# Variants of a minibinder against a SnoaL-like protein

The target is a SnoaL-like domain-containing protein from Pseudomonadota.

Target sequence: MIGGLKIVDSSSNALYTRQIHAYVKALERGDVEAICALFTPDAQIVSPFLGRMQPAPFFAKVAAASGESAIAPTDVCVSASGARRAMGYLVYDWGLKDGSSVRFECVDVFEFDANGLIERMVIVYDTHPIRDVVGDKYA

Starting binder sequence: SLLEKMLRESENPDFVRAALERFRGKARTMEEFKALSPSDKQEIAMFVMFNGITLEQLFGVLN

In silico complex, binder last:
């Protein structure tokens, strides 16, 4: 219904918001099976250091490196254009296996299939210091 | 080796190599890591998390 733009956008965007909150909750508790259930079987994750990965091997790597973590309440931004896309601003106290913890922030961009499963996730995290070392030789 | 595995698994191995050189200049032991600024700790922690390794494994690659 065109005059009901709010109804159409609300339904899809509400679903994407719920999916992102479910992802964040599963990530916080380290539940790799629950995380992967939110993705399509052939979904792609764009990792800052490894490039394109499948969900299972990606989250297995995260779990292998991680201890206890806490994630602040996530801000979710939805597409104004009606695209099947939403974003989560994540802030964590990330625990490492050795008991150390670090705080970090990232933006995850989620693209969804028609059923509300994640088919692509891009992790946006600033790697600028490392890029300067590699890229300066070509300027 | 672990280094060879990390490079094979990355679509951008030059970026991984640059990160390792940068970290080699910052900390090569747990004691040195714990003395880093919060920003430097965060950089190293994100690298080990995304590569699925421990800090001890990283130090093994750096030394």
């Amino acid at each position: 219904m065109i005059g009901g733009l709010k109804i159409v956008d609300s339904s899809s965007n509400a679903l994407y918001t719920r999916q992102i909150h479910a992802y964040v909750k599963a990530l916080e508790r380290g539940d790799v099976e629950a995380i992967c259930a939110l993705f399509t079987p052939d979904a792609q994750i764009v990792s800052p250091f490894l490039g394109r990965m499948q969900p299972a091997p990606f989250f297995a790597k995260v779990a292998a490196a991680s201890g206890e973590s806490a994630i602040a309440p996530t801000d979710v931004c939805v597409s104004a254009s009606g695209a099947r896309r939403a974003m989560g601003y994540l802030v964590y106290d990330w625990g490492l296996k050795d008991g150390s913890s670090v705080r970090f922030e990232c933006v995850d961009v989620f693209e969804f299939d028609a059923n509300g499963l994640i088919e692509r996730m891009v992790i946006v995290y600033d790697t600028h210091p490392i890029r300067d070392v590699v890229g300066d030789k070509y300027a | 080796s672990l280094l060879e595995k990390m490079l094979r698994e990355s679509e951008n191995p030059d970026f991984v190599r640059a990160a390792l050189e940068r970290f080699r200049g910052k900390a090569r032991t747990m004691e040195e890591f714990k003395a880093l600024s919060p920003s430097d700790k965060q950089e190293i922690a994100m690298f080990v998390m995304f590569n699925g390794i421990t800090l001890e494994q990283l130090f093994g690659v750096l030394n």

All structures and outcomes here are computed predictions, and none has been checked by experiment.

## Variant 1

The first replacement is E to L at position 43, in the binder's fourth helix, where the glutamate makes no consistent target contact. Predicted affinity increases, and this variant becomes the parent. L43 lies against target Y125, P129 and I130, and the binder's second helix gains contacts with target F49, V133 and V134. Leucine probably suits this largely nonpolar patch better than a charged group does.

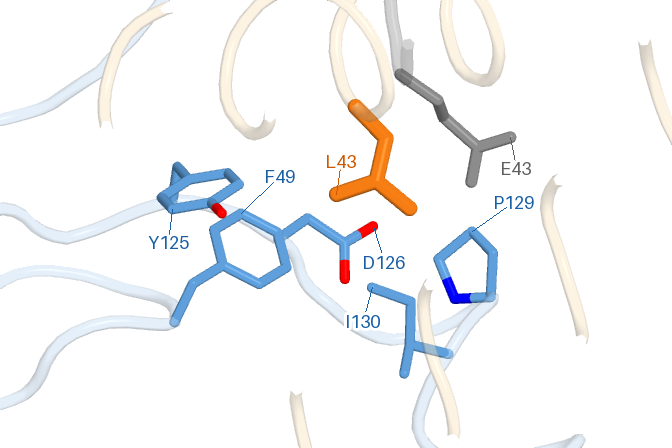
E to L at position 43, with the old side chain gray, the new one orange, and target F49, Y125, P129 and I130 blue. Only one of the repeated predictions is pictured each time, with dashes for its possible hydrogen bonds; the text counts only contacts that most of the models share.

## Variant 2

This variant combines E to A at position 9, V to A at 16 and A to Q at 18. Binder E9 forms a salt bridge with target K61, while V16 and A18 touch target F49 and V134, respectively. The modelled interaction gets much weaker. Neither new alanine holds a contact, and although Q18 hydrogen-bonds to the target's D132 backbone, binder S10 and E11 lose hydrogen bonds. No single replacement can be blamed.

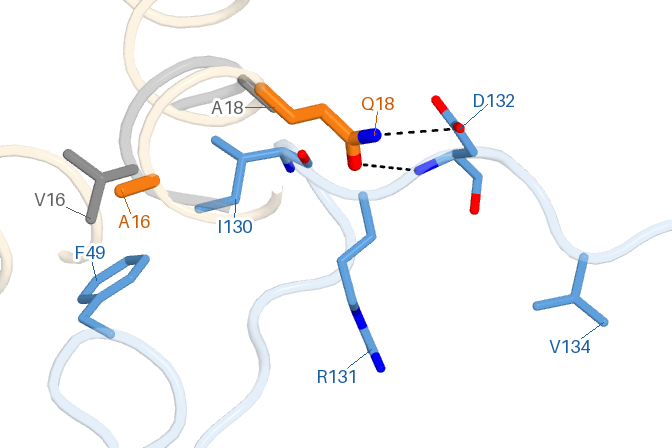
A to Q at position 18 and V to A at 16, with target F49, D132 and V134.

## Variant 3

Here E to D at position 9 comes with N to L at 12 and M to Y at 46. In the parent, E9 pairs with target K61, N12 grazes target F49, and M46 rests on target F104 and Y125. By the model, binding is far less likely. No reliable complex emerges, so contacts cannot identify the cause.

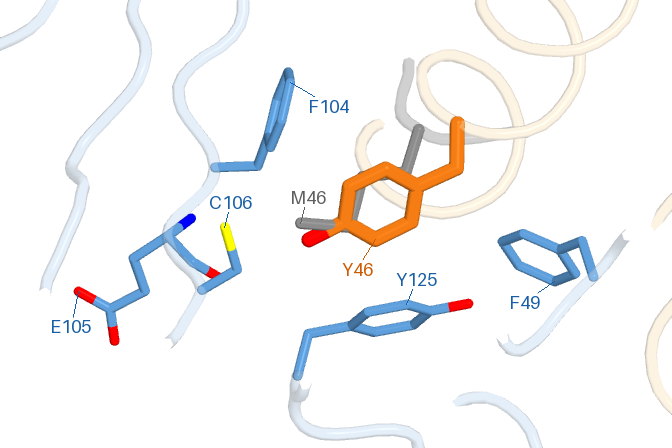
M to Y at position 46, with target F49, F104 and Y125.

## Variant 4

V to M at position 48 lengthens a fourth-helix side chain that touches target L96. Predicted affinity is essentially unchanged, and the parent stays. Methionine keeps that contact and also reaches target W94, apparently to little benefit.

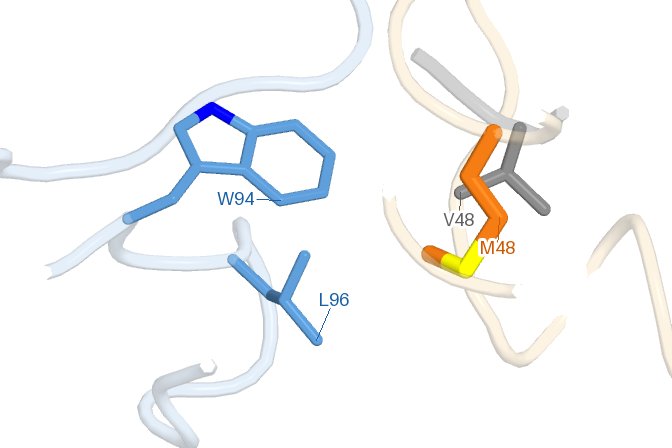
V to M at position 48, with target W94 and L96.

## Variant 5

On the same helix, K to Y at position 41 replaces a lysine that only brushes target V102. The modelled interaction gets weaker. The ring settles against V102, while binder F50 exchanges target P48 for Y125 and binder A19 leaves target F49. Accommodating the tyrosine may disturb packing elsewhere.

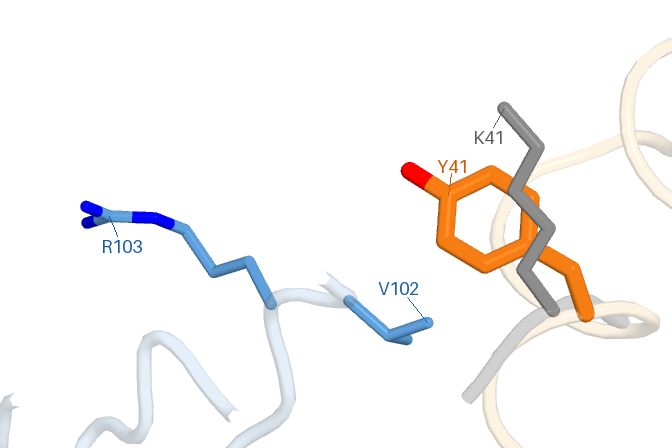
K to Y at position 41, with target V102 and R103.

## Variant 6

F to R at position 33 removes a third-helix ring that rests on target V102. The model finds this variant much less likely to bind and cannot place it with confidence. A charged side chain is plausibly a poor partner for valine, and the ring may also support the binder's own fold.

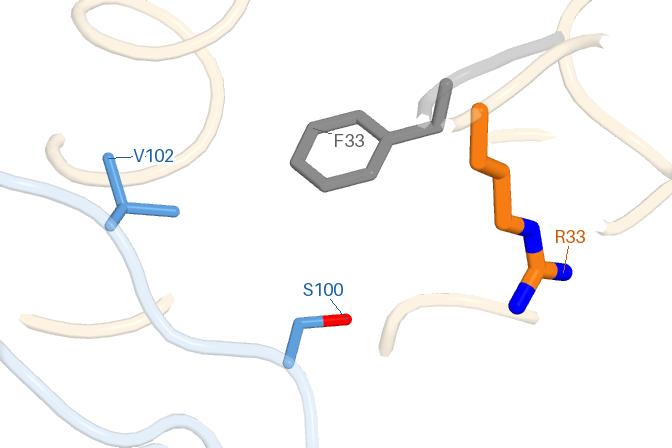
F to R at position 33, overlaid on the parent's pose, with target S100 and V102.

## Variant 7

The replacements are F to G at position 15, K to R at 41 and M to N at 46. Binder F15 contacts target F49, T127 and I130, K41 skims target V102, and M46 covers target F104 and Y125. Predicted affinity decreases sharply, leaving no dependable bound arrangement. Losing two large hydrophobic side chains is a likely reason, although the effects cannot be separated.

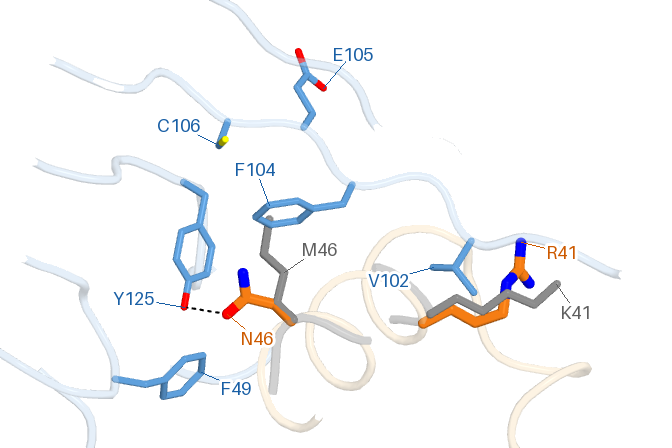
M to N at position 46 and K to R at 41, with target V102, F104 and Y125.

## Variant 8

R to Y at position 22 alters a second-helix residue lying against target P129 and V133. The modelled interaction gets stronger, so Y22 joins L43 in the parent. Tyrosine keeps both contacts and adds target I130, and binder N12 gains a hydrogen bond to the target's P48 backbone. A flat ring probably covers this hydrophobic helix surface better than flexible, charged arginine.

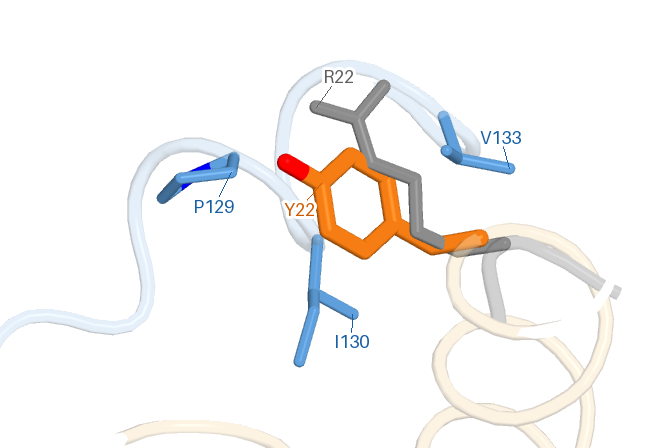
R to Y at position 22, with target P129, I130 and V133.

## Variant 9

Q to N at position 42 shortens a fourth-helix side chain that touches target F104 and hydrogen-bonds to the target's E105 backbone. Predicted affinity decreases. Asparagine still meets F104 but loses the hydrogen bond, presumably because its amide falls one methylene short.

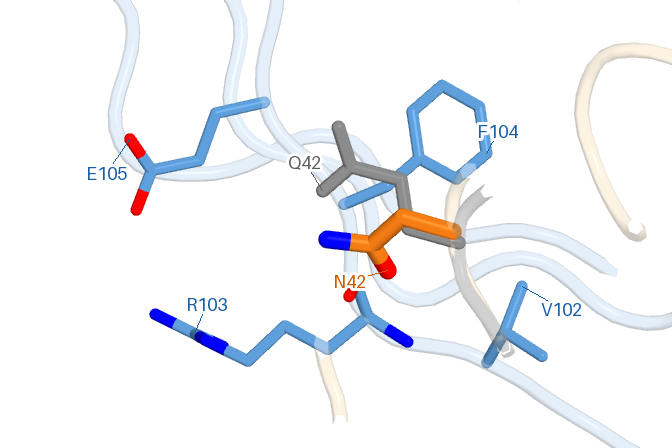
Q to N at position 42, with target F104 and E105.

## Variant 10

The second helix takes F to H at position 15, V to K at 16 and Y to W at 22. Binder F15 sits among target P48, F49, T127 and I130, V16 grazes target F49, and Y22 covers target P129, I130 and V133. Binding becomes much less likely in the model.

W22 retains the tyrosine's partners, but H15 trades its packing for a hydrogen bond to the target's V134 backbone, and K16 finds no lasting partner. Binder S10 and E11 also lose hydrogen bonds. The missing phenylalanine is a reasonable suspect, though it is not isolated here.

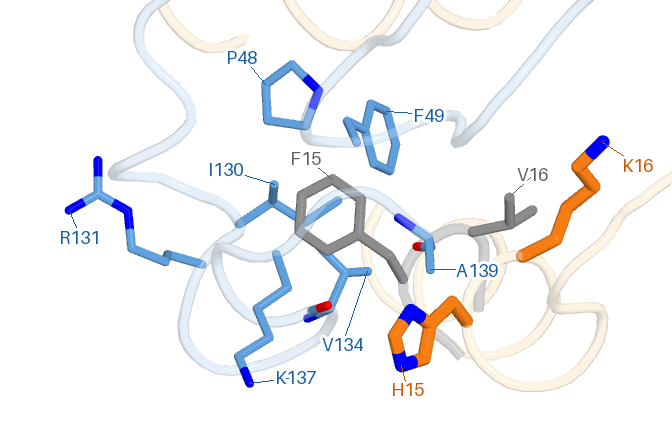
F to H at position 15 and V to K at 16, with target P48, F49, I130 and V134.

## Variant 11

S to I at position 10 changes a loop residue that hydrogen-bonds to the target's F49 backbone and touches target L50. The result is a far weaker modelled interaction. Isoleucine still touches L50 but has no hydroxyl, and binder E11 and N12 also lose their bonds to the target backbone at L50 and P48. Serine seems to hold the whole loop in register.

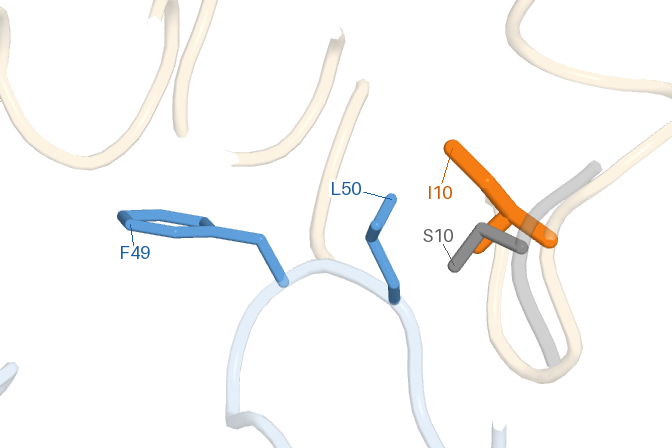
S to I at position 10, with target F49 and L50.

## Variant 12

This variant carries F to M at position 33, A to D at 45 and N to E at 51. Binder F33 touches target V102, A45 nestles against target W94 and V102, and N51 just reaches target L50 and K61. Predicted affinity decreases steeply, and the model settles on no convincing complex. Aspartate in the alanine's nonpolar niche could be costly, but the other replacements may contribute.

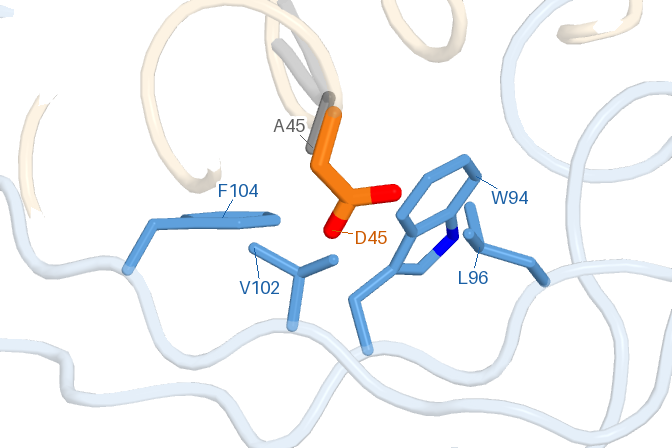
A to D at position 45, overlaid on the parent's pose, with target W94, L96, V102 and F104.

## Variant 13

E to Q at position 11 neutralizes a loop residue that forms a salt bridge with target R52 and hydrogen-bonds to the target backbone at L50 and R52. The modelled interaction is about as strong as before, and the parent keeps E11. Glutamine preserves the hydrogen bonds without the salt bridge, suggesting that the charge matters little.

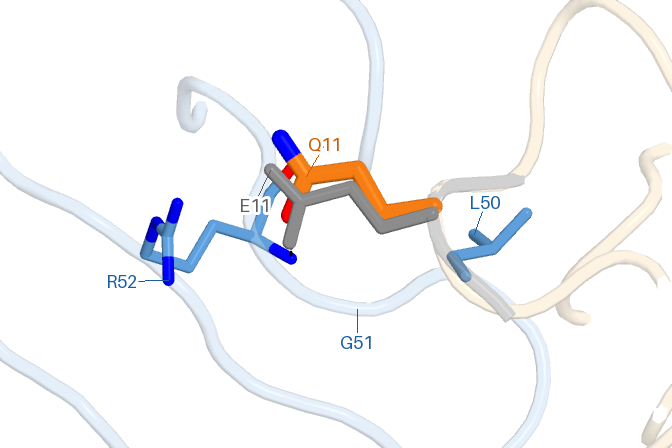
E to Q at position 11, with target L50, G51 and R52.

## Variant 14

G to E at position 52 adds a side chain to a binder loop that passes lightly over target K61, A64 and A65. There is a large decrease in predicted affinity. E52 forms a salt bridge with K61, but binder E9 loses its own, and binder S10 loses its hydrogen bond. The glutamates may compete for the lysine, or the loop may need glycine's flexibility.

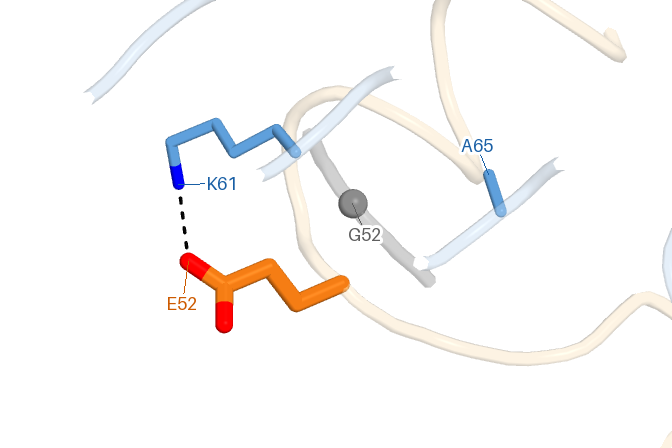
G to E at position 52, with target K61 and A65.

## Variant 15

E to R at position 21 reverses the charge of a second-helix residue touching target V133. By the model, binding is about equally likely, and the parent is retained. Arginine leaves V133 and only brushes target K137, which suggests a tolerant, peripheral position.

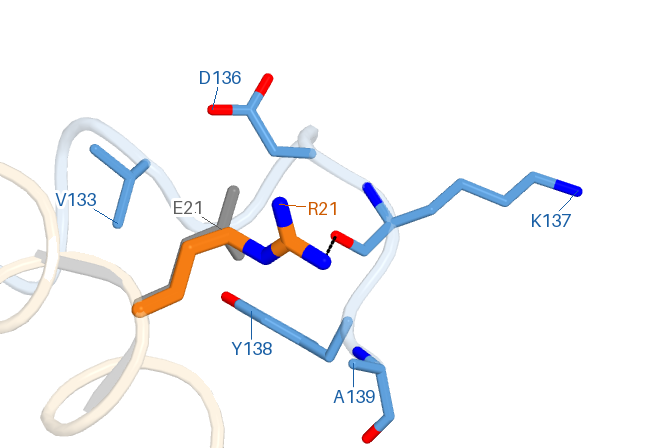
E to R at position 21, with target V133 and K137.

## Variant 16

K to W at position 5 accompanies N to Y at 12 and Y to L at 22. Binder K5 lies near the similarly charged target K61, N12 bonds to the target's P48 backbone, and Y22 spans target P129, I130 and V133. The modelled interaction weakens greatly. W5 reaches target L50, but Y12 lacks the hydrogen bond and L22 misses P129. Together these losses may outweigh any relief of charge repulsion.

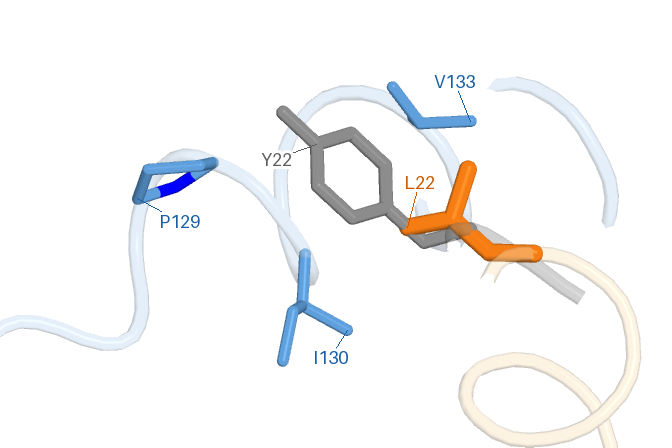
Y to L at position 22, with target P129, I130 and V133.

## Variant 17

The replacements are F to E at position 50, N to M at 51 and G to E at 60. Binder F50 contacts target S47, L50, F58, I123 and Y125, N51 skims target L50 and K61, and fifth-helix G60 has no regular target partner. Predicted affinity increases greatly, and all three are carried forward.

E50 hydrogen-bonds to target S47 and Y125 and to the target backbone at F49 and L50. M51 lies against those same two hydrophobic residues, F49 and L50, while E60 stays out of contact. The carboxylate probably satisfies polar groups that phenylalanine could only cover, but the gain belongs to the replacements as a set.

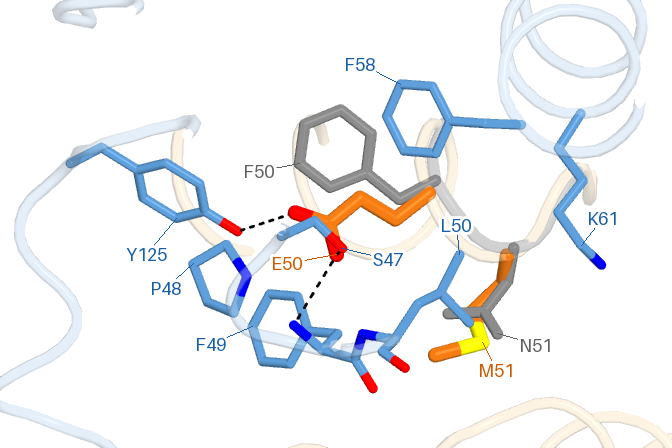
F to E at position 50 and N to M at 51, with target S47, F49, L50 and Y125.

## What the predictions favor

Variant 17 is the best overall, with much higher predicted affinity than the start. Its accumulated replacements are Y22, L43, E50, M51 and E60.

Final binder sequence: SLLEKMLRESENPDFVRAALEYFRGKARTMEEFKALSPSDKQLIAMFVMEMGITLEQLFEVLN

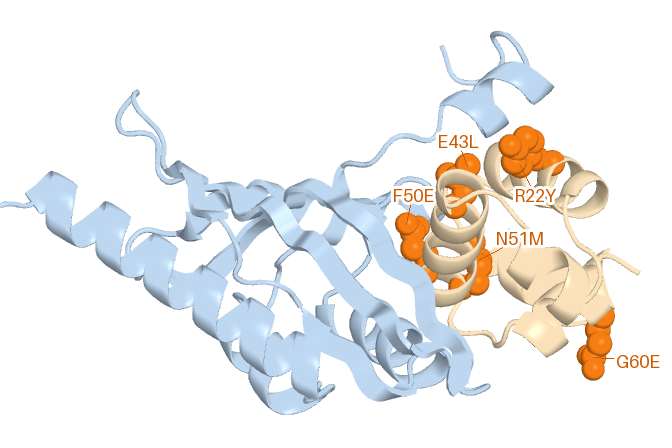
The final complex, with the target pale blue, the binder pale orange, and side chains that differ from the start as orange spheres.

The predictions favor hydrophobic cover for the target surface around P129, I130 and V133, with binder L43 and Y22 each supported by a single replacement. They also prefer phenylalanine to arginine at position 33, beside target V102. Combined replacements suggest, less firmly, keeping an aromatic ring at 15, a small nonpolar residue at 45 and methionine at 46.

Polar side chains are favored where they reach the target's backbone or hydroxyls: serine at 10, glutamine at 42, and glutamate at 50 in the company of M51 and E60. Position 11 accepts glutamate or glutamine, and positions 21 and 48 allow some latitude.

The model argues against shortening binder Q42, putting glutamate in place of G52, or disturbing the hydrogen bonds of the loop at positions 10 to 12. An added contact, like that of tyrosine at 41, is no assurance of higher predicted affinity when others are lost.